Scientist: The target is subunit A of a bacterial ATP-dependent nuclease, possibly just one domain, and the binder is a nanobody.

Target: MRGILDGYLLYKDRIVLFDYKTDRYDDPSQLIDRYRGQLALYGEALSRAYSIENIEKYLILLGKDEVQVVKV

Starting nanobody: QVQLVESGGGLVQAGGSLRLSCTASGRTSNIQLMAWFRQAPGKERDRVSAIFISNDITWYHDSVKGRFTISRDNAKNTVYLQMNSLKPEDTAVYYCAAYARVGNTGILRPAYWGQGTQVTVSS

Predicted complex (target, then binder):
Amino acid sequence: MRGILDGYLLYKDRIVLFDYKTDRYDDPSQLIDRYRGQLALYGEALSRAYSIENIEKYLILLGKDEVQVVKV
Amino acid sequence: QVQLVESGGGLVQAGGSLRLSCTASGRTSNIQLMAWFRQAPGKERDRVSAIFISNDITWYHDSVKGRFTISRDNAKNTVYLQMNSLKPEDTAVYYCAAYARVGNTGILRPAYWGQGTQVTVSS
Repeated sequence: MRGILDGYLLYKDRIVLFDYKTDRYDDPSQLIDRYRGQLALYGEALSRAYSIENIEKYLILLGKDEVQVVKV
Repeated sequence: QVQLVESGGGLVQAGGSLRLSCTASGRTSNIQLMAWFRQAPGKERDRVSAIFISNDITWYHDSVKGRFTISRDNAKNTVYLQMNSLKPEDTAVYYCAAYARVGNTGILRPAYWGQGTQVTVSS
């Protein structure tokens, strides 16, 4: 069973963590660097809370019409 | 080539509900994300919700969060938008869009569009 809570999806043996950003960006690497640490800390907290070590992390960048998905 | 057909629009009183459907056909294997857009007269077209095909991650515009729910039925190649607690400001033409990857980039663009379905919310 999968649910969507506070920017993550909970599966039996993995957590999919994601965060949406709407900032303009010419080069997403700067945005990735800024938010990678924040997602890692949140992922560690979720891993401990649910006793699940497999954490997939995504940064989802929303432009006006375009979408970019970055696995971090 | 992908064809998208929307249905389920109509006239409804404020506070009411509608369910929109979007059925995709054709060469759908490259479609990674489906979205609903809306455009009211005199306004720019805005994305109101999206769902990723591979992992069902969803997104909602703040103006509809808590009221609208996007979902899909993979067996039917259909995406739904359940619209509850409708307000007059939700009045718009609603479009289904299918996103495809741009070249070798991580960027997805809305490459295919439906014809749109009118939703009118009266007070």

Where is the site?

Colleague: It spans target strands carrying Phe18, Tyr20, Ile60 and Val67 to Val69, plus loop residues including Lys64 to Glu66. Numbering is sequential along each chain, without an antibody scheme. All structures and binding changes here come from a prediction model, not from measurement.

Scientist: Take the nanobody mutations p.Ile57Val, p.Tyr99Ser and p.Arg109Leu. In CDR2, Ile57 touches target Leu9, Phe18 and Ile60. In CDR3, Tyr99 lies against target Asp65 to Val67, and Arg109 salt-bridges target Glu66.

Colleague: Predicted binding weakens sharply, with no reliable pose. Losing hydrophobic surface and a charge pair may both matter.

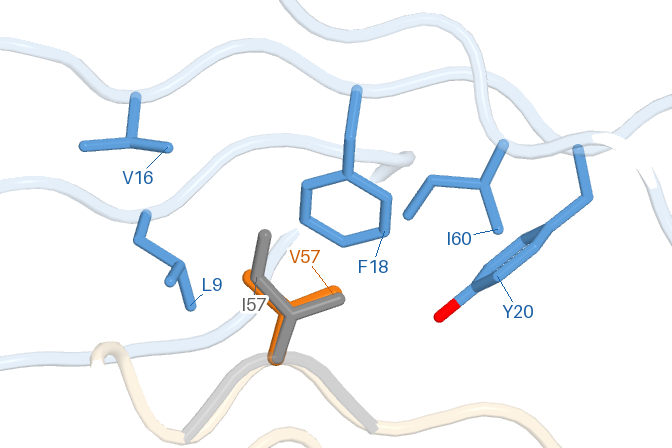
Here p.Ile57Val is overlaid on the parent pose near target Leu9, Phe18 and Ile60, with the old side chain gray, the new orange and target residues blue. Only one of the repeated predictions is pictured each time, with dashes for its possible hydrogen bonds; the discussion ignores those that don't recur across predictions.

Scientist: What about p.Trp59Phe with p.Gly106Asp? Trp59 rests on target Tyr20 and Leu62, while Gly106 pairs backbones with target Val69.

Colleague: This variant is predicted to weaken binding greatly and cannot be placed confidently. A smaller ring, or charge beside valine, could be responsible.

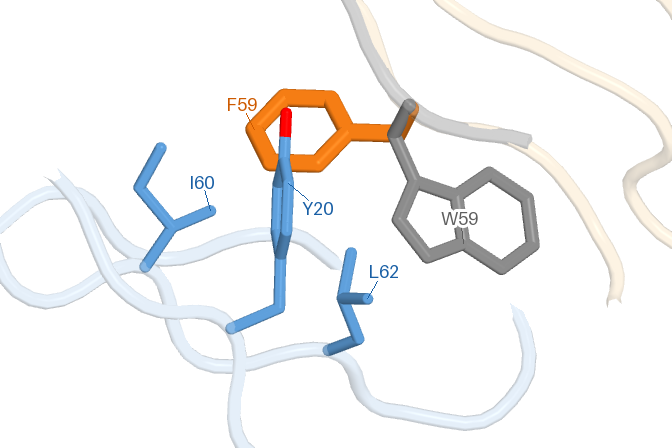
The parent pose carries an overlay of p.Trp59Phe by target Tyr20 and Leu62.

Scientist: And p.Phe52Gly, p.Gly106Asp, p.Ile107Leu and p.Arg109Asp? Phe52 covers target Ile60, Val67 and Val69; Ile107 meets target Glu66 and Gln68.

Colleague: Binding is predicted to weaken, and the pose changes. Leu107 moves to target Phe18, Tyr20 and Ile60, Gly52 grazes target Thr22, and neither aspartate finds a lasting partner. Asp109 might be repelled by target Glu66.

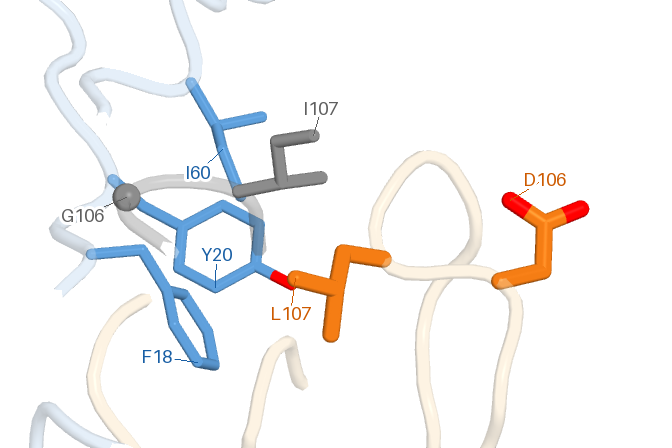
Target Phe18, Tyr20 and Ile60 accompany p.Ile107Leu and p.Gly106Asp, with the parent overlaid on the new pose.

Scientist: Consider p.Ser54Ala, p.Asp56Asn, p.Ile57Pro and p.Tyr99Glu. Ser54 has no regular partner, and Asp56 salt-bridges target Arg2.

Colleague: Weaker binding is expected, without a dependable pose. Proline may distort CDR2, and Glu99 would face the target's acidic loop.

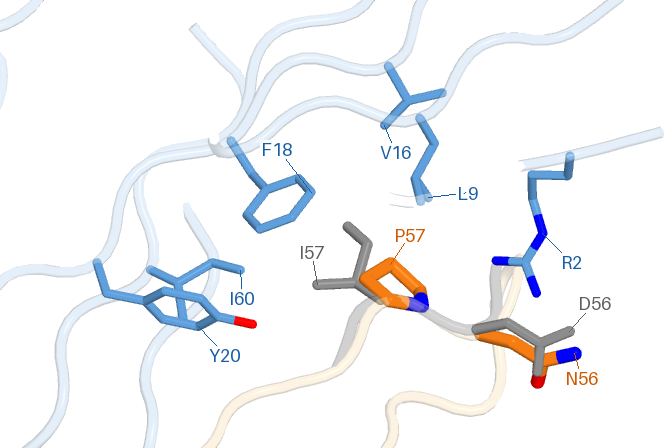
Overlaid on the parent pose, p.Ile57Pro and p.Asp56Asn appear with target Arg2 and Phe18.

Scientist: How about p.Asn30Gly in CDR1 with p.Ser54Ala? Neither original residue consistently touches the target.

Colleague: Predicted binding is essentially unchanged, so the parent sequence stays. Both replacements remain off the interface, although binder Asn55 loses its backbone hydrogen bond to target Tyr11.

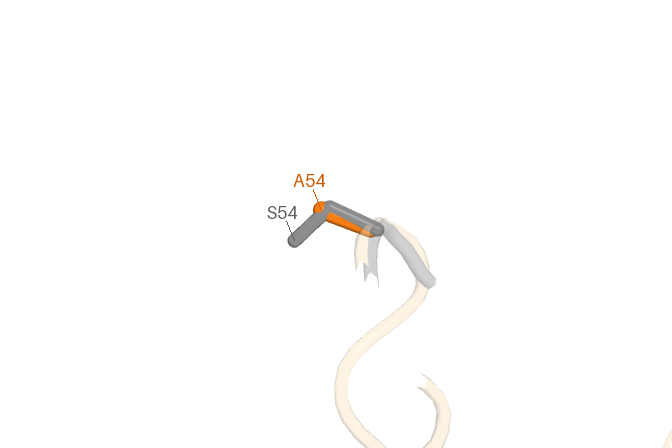
The parent is overlaid on the new pose at p.Ser54Ala, with no target residue nearby.

Scientist: Then p.Asp56Tyr and p.Leu108Gly? Leu108 both pairs backbones with target Val67 and leans on it.

Colleague: The prediction is much weaker binding and no trustworthy pose. Glycine may loosen that pairing, while tyrosine forfeits the salt bridge to target Arg2.

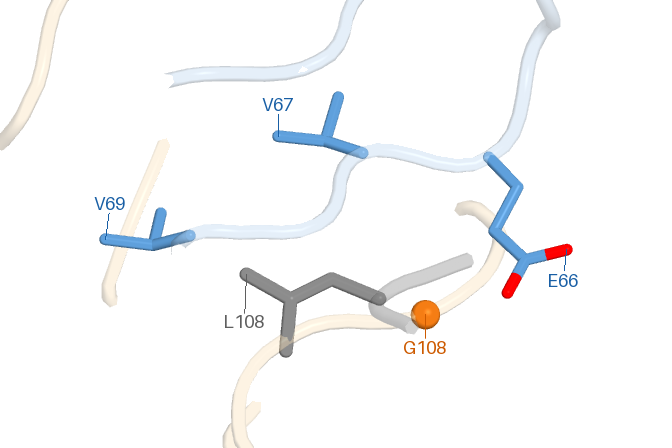
Target Glu66, Val67 and Val69 surround p.Leu108Gly.

Scientist: What of p.Thr58Asn, p.Trp59Gln and p.Arg109Leu? The backbones of Thr58 and Trp59 hydrogen-bond to target Tyr20.

Colleague: They are predicted to weaken binding, leaving the pose uncertain. Glutamine probably replaces tryptophan's broad face poorly, and the salt bridge at 109 is also sacrificed.

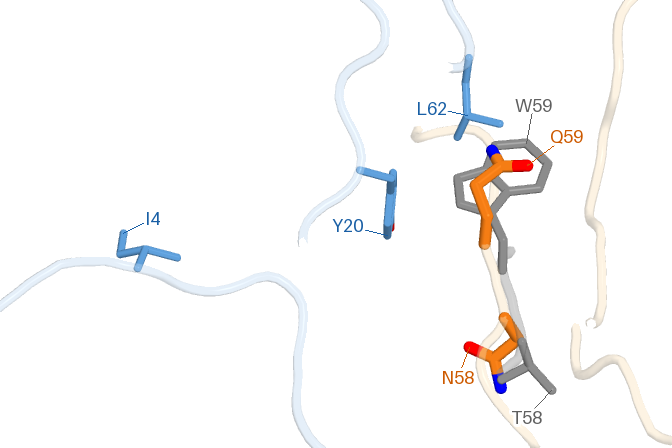
Target Tyr20 and Leu62 are drawn with p.Trp59Gln and p.Thr58Asn.

Scientist: Suppose we combine p.Phe52Tyr, p.Asn55Asp, p.Ile57Val and p.Leu108Arg. Asn55 reaches target Tyr11; the others meet hydrophobic side chains.

Colleague: Modelled binding falls steeply, and no convincing pose emerges. Adding polar and charged groups to a greasy surface could be costly.

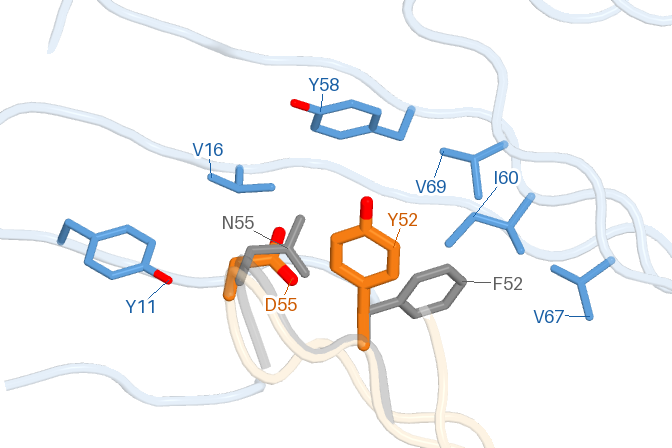
On the parent pose, p.Phe52Tyr and p.Asn55Asp are overlaid near target Tyr11, Ile60 and Val69.

Scientist: Within CDR3, what about p.Tyr99Trp, p.Leu108Tyr, p.Arg109Asn and p.Pro110Ile? Pro110 touches target Asp65, and the others line target Asp65 to Val67.

Colleague: Binding is predicted to weaken substantially, with placement unresolved. The larger rings may crowd that stretch.

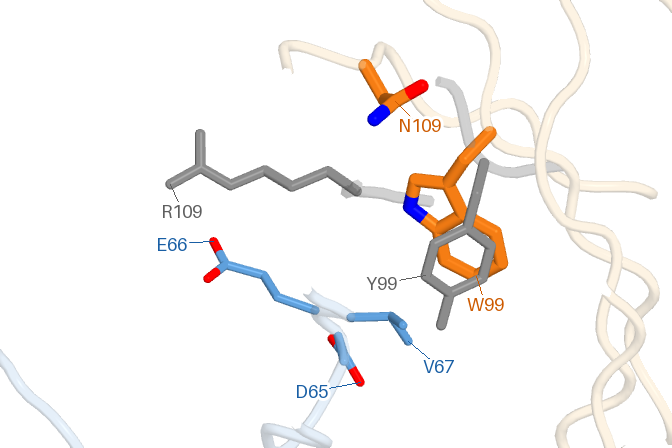
Target Asp65, Glu66 and Val67 face p.Tyr99Trp and p.Arg109Asn, overlaid on the parent pose.

Scientist: And p.Ile57Ser with p.Gly106Asn? Ile57 sits among target Leu9, Phe18 and Ile60, and Gly106 bonds to target Val69.

Colleague: These are predicted to strengthen binding greatly, and the variant becomes the parent sequence. Ser57 still touches target Phe18 and hydrogen-bonds to target Tyr20. Asn106 keeps the backbone pairing, adds a hydrogen bond to target Val69's backbone and contacts target Gln68. Those bonds may outweigh the salt bridges that framework Glu44 and Asp46 lose with target Lys64, though neither mutation is isolated.

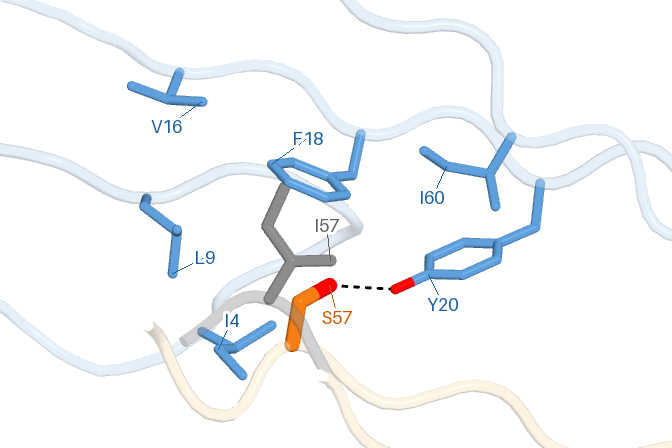
Target Leu9, Phe18, Tyr20 and Ile60 frame p.Ile57Ser.

Scientist: From there, p.Ser57Lys and p.Tyr99Pro? Ser57 bonds to target Tyr20, and Tyr99 to target Asp65's backbone.

Colleague: A large loss of binding is predicted, with no credible pose. Lysine may not fit serine's space, and proline removes the aromatic ring.

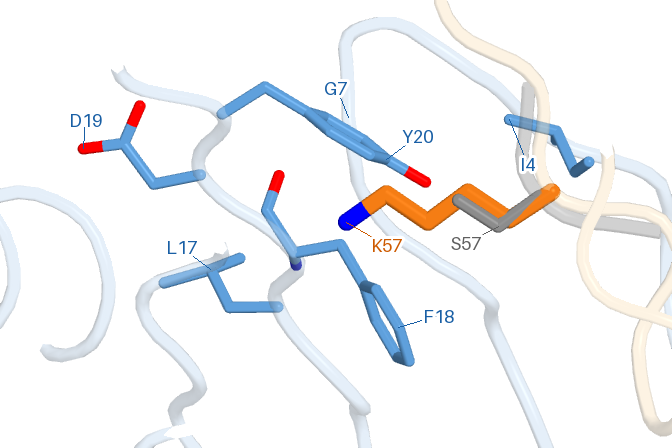
An overlay on the parent pose shows p.Ser57Lys near target Phe18 and Tyr20.

Scientist: What about p.Asn55Pro and p.Leu108Phe? Asn55 now touches target Leu9, and Leu108 target Val67 and Val69.

Colleague: Predicted binding weakens. Both replacements keep those contacts, which leaves the decline unexplained.

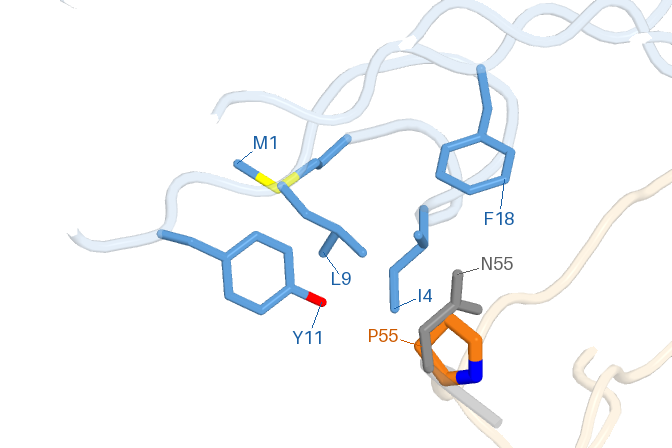
Target Leu9, Tyr11 and Phe18 neighbor p.Asn55Pro.

Scientist: Take p.Asn55Tyr, p.Asp56Gly and p.Thr105Ser. Asn55 meets target Leu9, Asp56 only brushes target Ile4, and Thr105 has no settled contact.

Colleague: Stronger binding is predicted, making this the parent sequence. Tyr55 spreads across target Leu9, Val16 and Phe18 and hydrogen-bonds to target Tyr58, while Gly56 and Ser105 gain nothing. The ring plausibly helps by covering that hydrophobic patch, but all three changed together.

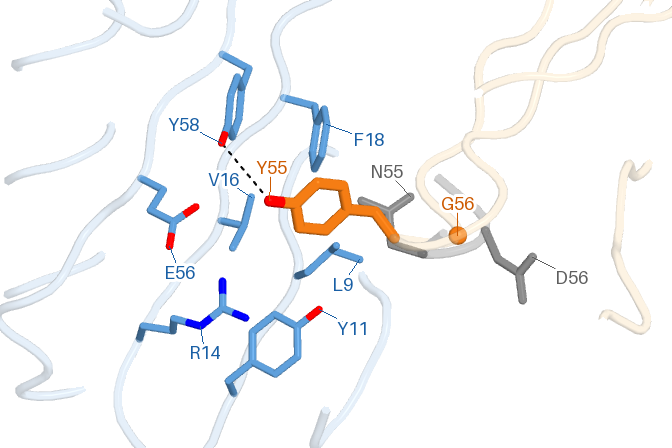
Target Leu9, Val16, Phe18 and Tyr58 appear with p.Asn55Tyr and p.Asp56Gly.

Scientist: And p.Phe52Leu, p.Arg101Pro, p.Ile107Val and p.Pro110Val? Phe52 contacts target Phe18, Tyr20, Ile60 and Val69. Arg101 has no steady partner, Ile107 touches target Glu66 and Gln68, and Pro110 target Asp65.

Colleague: This combination is predicted to strengthen binding and takes over as the parent sequence. Leu52 keeps only target Phe18, Val107 retains both partners, and Pro101 and Val110 stay clear. Ser57 gains a backbone hydrogen bond to target Tyr20, and Leu108 leans on target Val67 again, but Tyr99 loses target Asp65 and Glu66. These mixed changes don't clearly explain the gain.

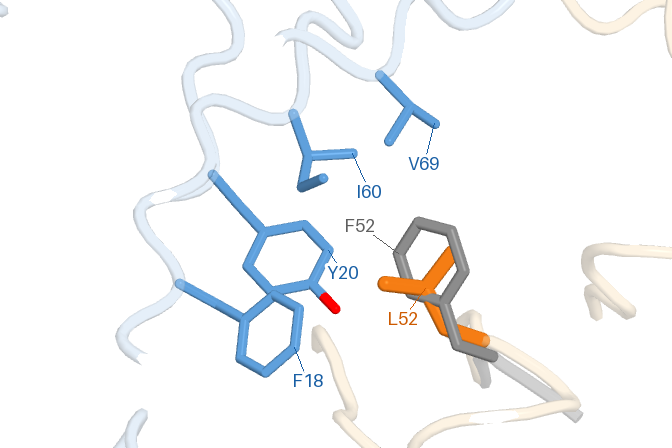
Target Phe18, Tyr20, Ile60 and Val69 surround p.Phe52Leu.

Scientist: What about p.Tyr55Leu and p.Tyr99Phe? Tyr55 covers the patch around target Val16, and Tyr99 touches target Val67.

Colleague: Binding is expected to weaken markedly. Phe99 holds its contact, but Leu55 touches only target Tyr58, without the hydrogen bond. Framework Arg47 also loses bonds to the backbone of target Leu62 and Asp65, gaining one at Gly63. Reduced coverage at 55 is a likely contributor.

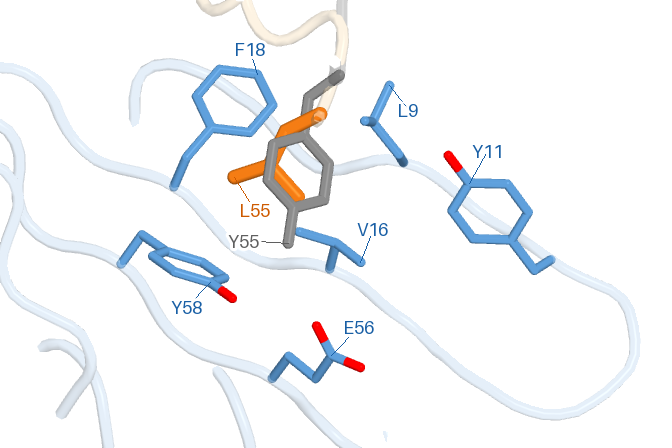
Target Leu9, Val16, Phe18 and Tyr58 are shown around p.Tyr55Leu.

Scientist: Consider p.Tyr55Asn, p.Ser57Ile, p.Asn106Pro and p.Val107Ile. The current residues engage target Tyr58, Tyr20, Val69 and Gln68, respectively.

Colleague: The model predicts far weaker binding. Asn55 bonds to target Tyr11, and Ile57 takes over the hydrophobic patch but loses target Tyr20. Ile107 keeps only target Glu66. Pro106 touches target Gln68 and, lacking an amide hydrogen, no longer pairs with target Val69. Packing apparently cannot replace the lost hydrogen bonds.

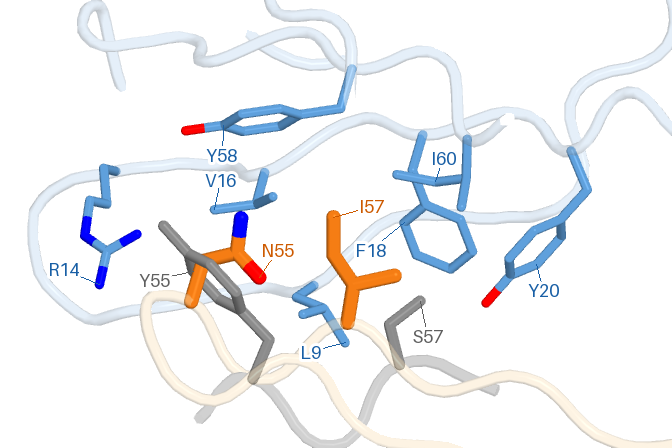
Target Val16, Phe18, Tyr20 and Tyr58 accompany p.Tyr55Asn and p.Ser57Ile.

Scientist: And p.Thr58Leu, p.Tyr99Arg and p.Arg109Leu? Thr58 skims target Tyr20, Tyr99 touches target Val67, and Arg109 salt-bridges target Glu66.

Colleague: Predicted binding drops heavily, and no pose is secure. Removing the salt bridge and putting charge against valine could both contribute.

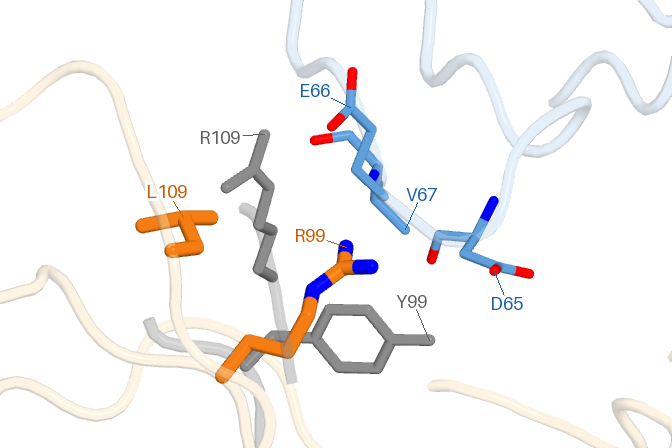
Overlaid on the parent pose, p.Tyr99Arg and p.Arg109Leu face target Glu66 and Val67.

Scientist: Which design comes out best?

Colleague: The one carrying p.Phe52Leu, p.Asn55Tyr, p.Asp56Gly, p.Ile57Ser, p.Arg101Pro, p.Thr105Ser, p.Gly106Asn, p.Ile107Val and p.Pro110Val. It has a confidently modelled interface and is predicted to bind much more strongly than the start.

Its sequence: QVQLVESGGGLVQAGGSLRLSCTASGRTSNIQLMAWFRQAPGKERDRVSAILISYGSTWYHDSVKGRFTISRDNAKNTVYLQMNSLKPEDTAVYYCAAYAPVGNSNVLRVAYWGQGTQVTVSS

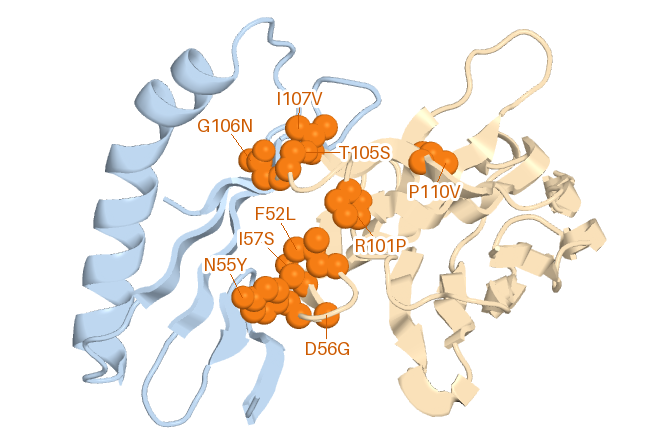
The whole complex shows the target in pale blue, the binder in pale orange and side chains differing from the start as orange spheres.

Scientist: So what does this target want?

Colleague: In CDR2, the predictions favor tyrosine at 55 over target Leu9, Val16, Phe18 and Tyr58, a small hydrogen-bonding serine at 57 beside target Tyr20, leucine at 52 and tryptophan at 59. In CDR3, they favor Asn106 and Leu108 pairing with the backbone of target Val69 and Val67, a branched hydrophobic residue at 107, Tyr99 against target Val67, and Arg109 opposite target Glu66. Framework Arg47 holds the backbone of the target's Leu62 to Asp65 loop.

They disfavor proline at 55, 57 or 106, charge against the hydrophobic strands, and replacing Trp59, Tyr99, Leu108 or Arg109. Because every variant combines mutations, each individual preference remains an inference.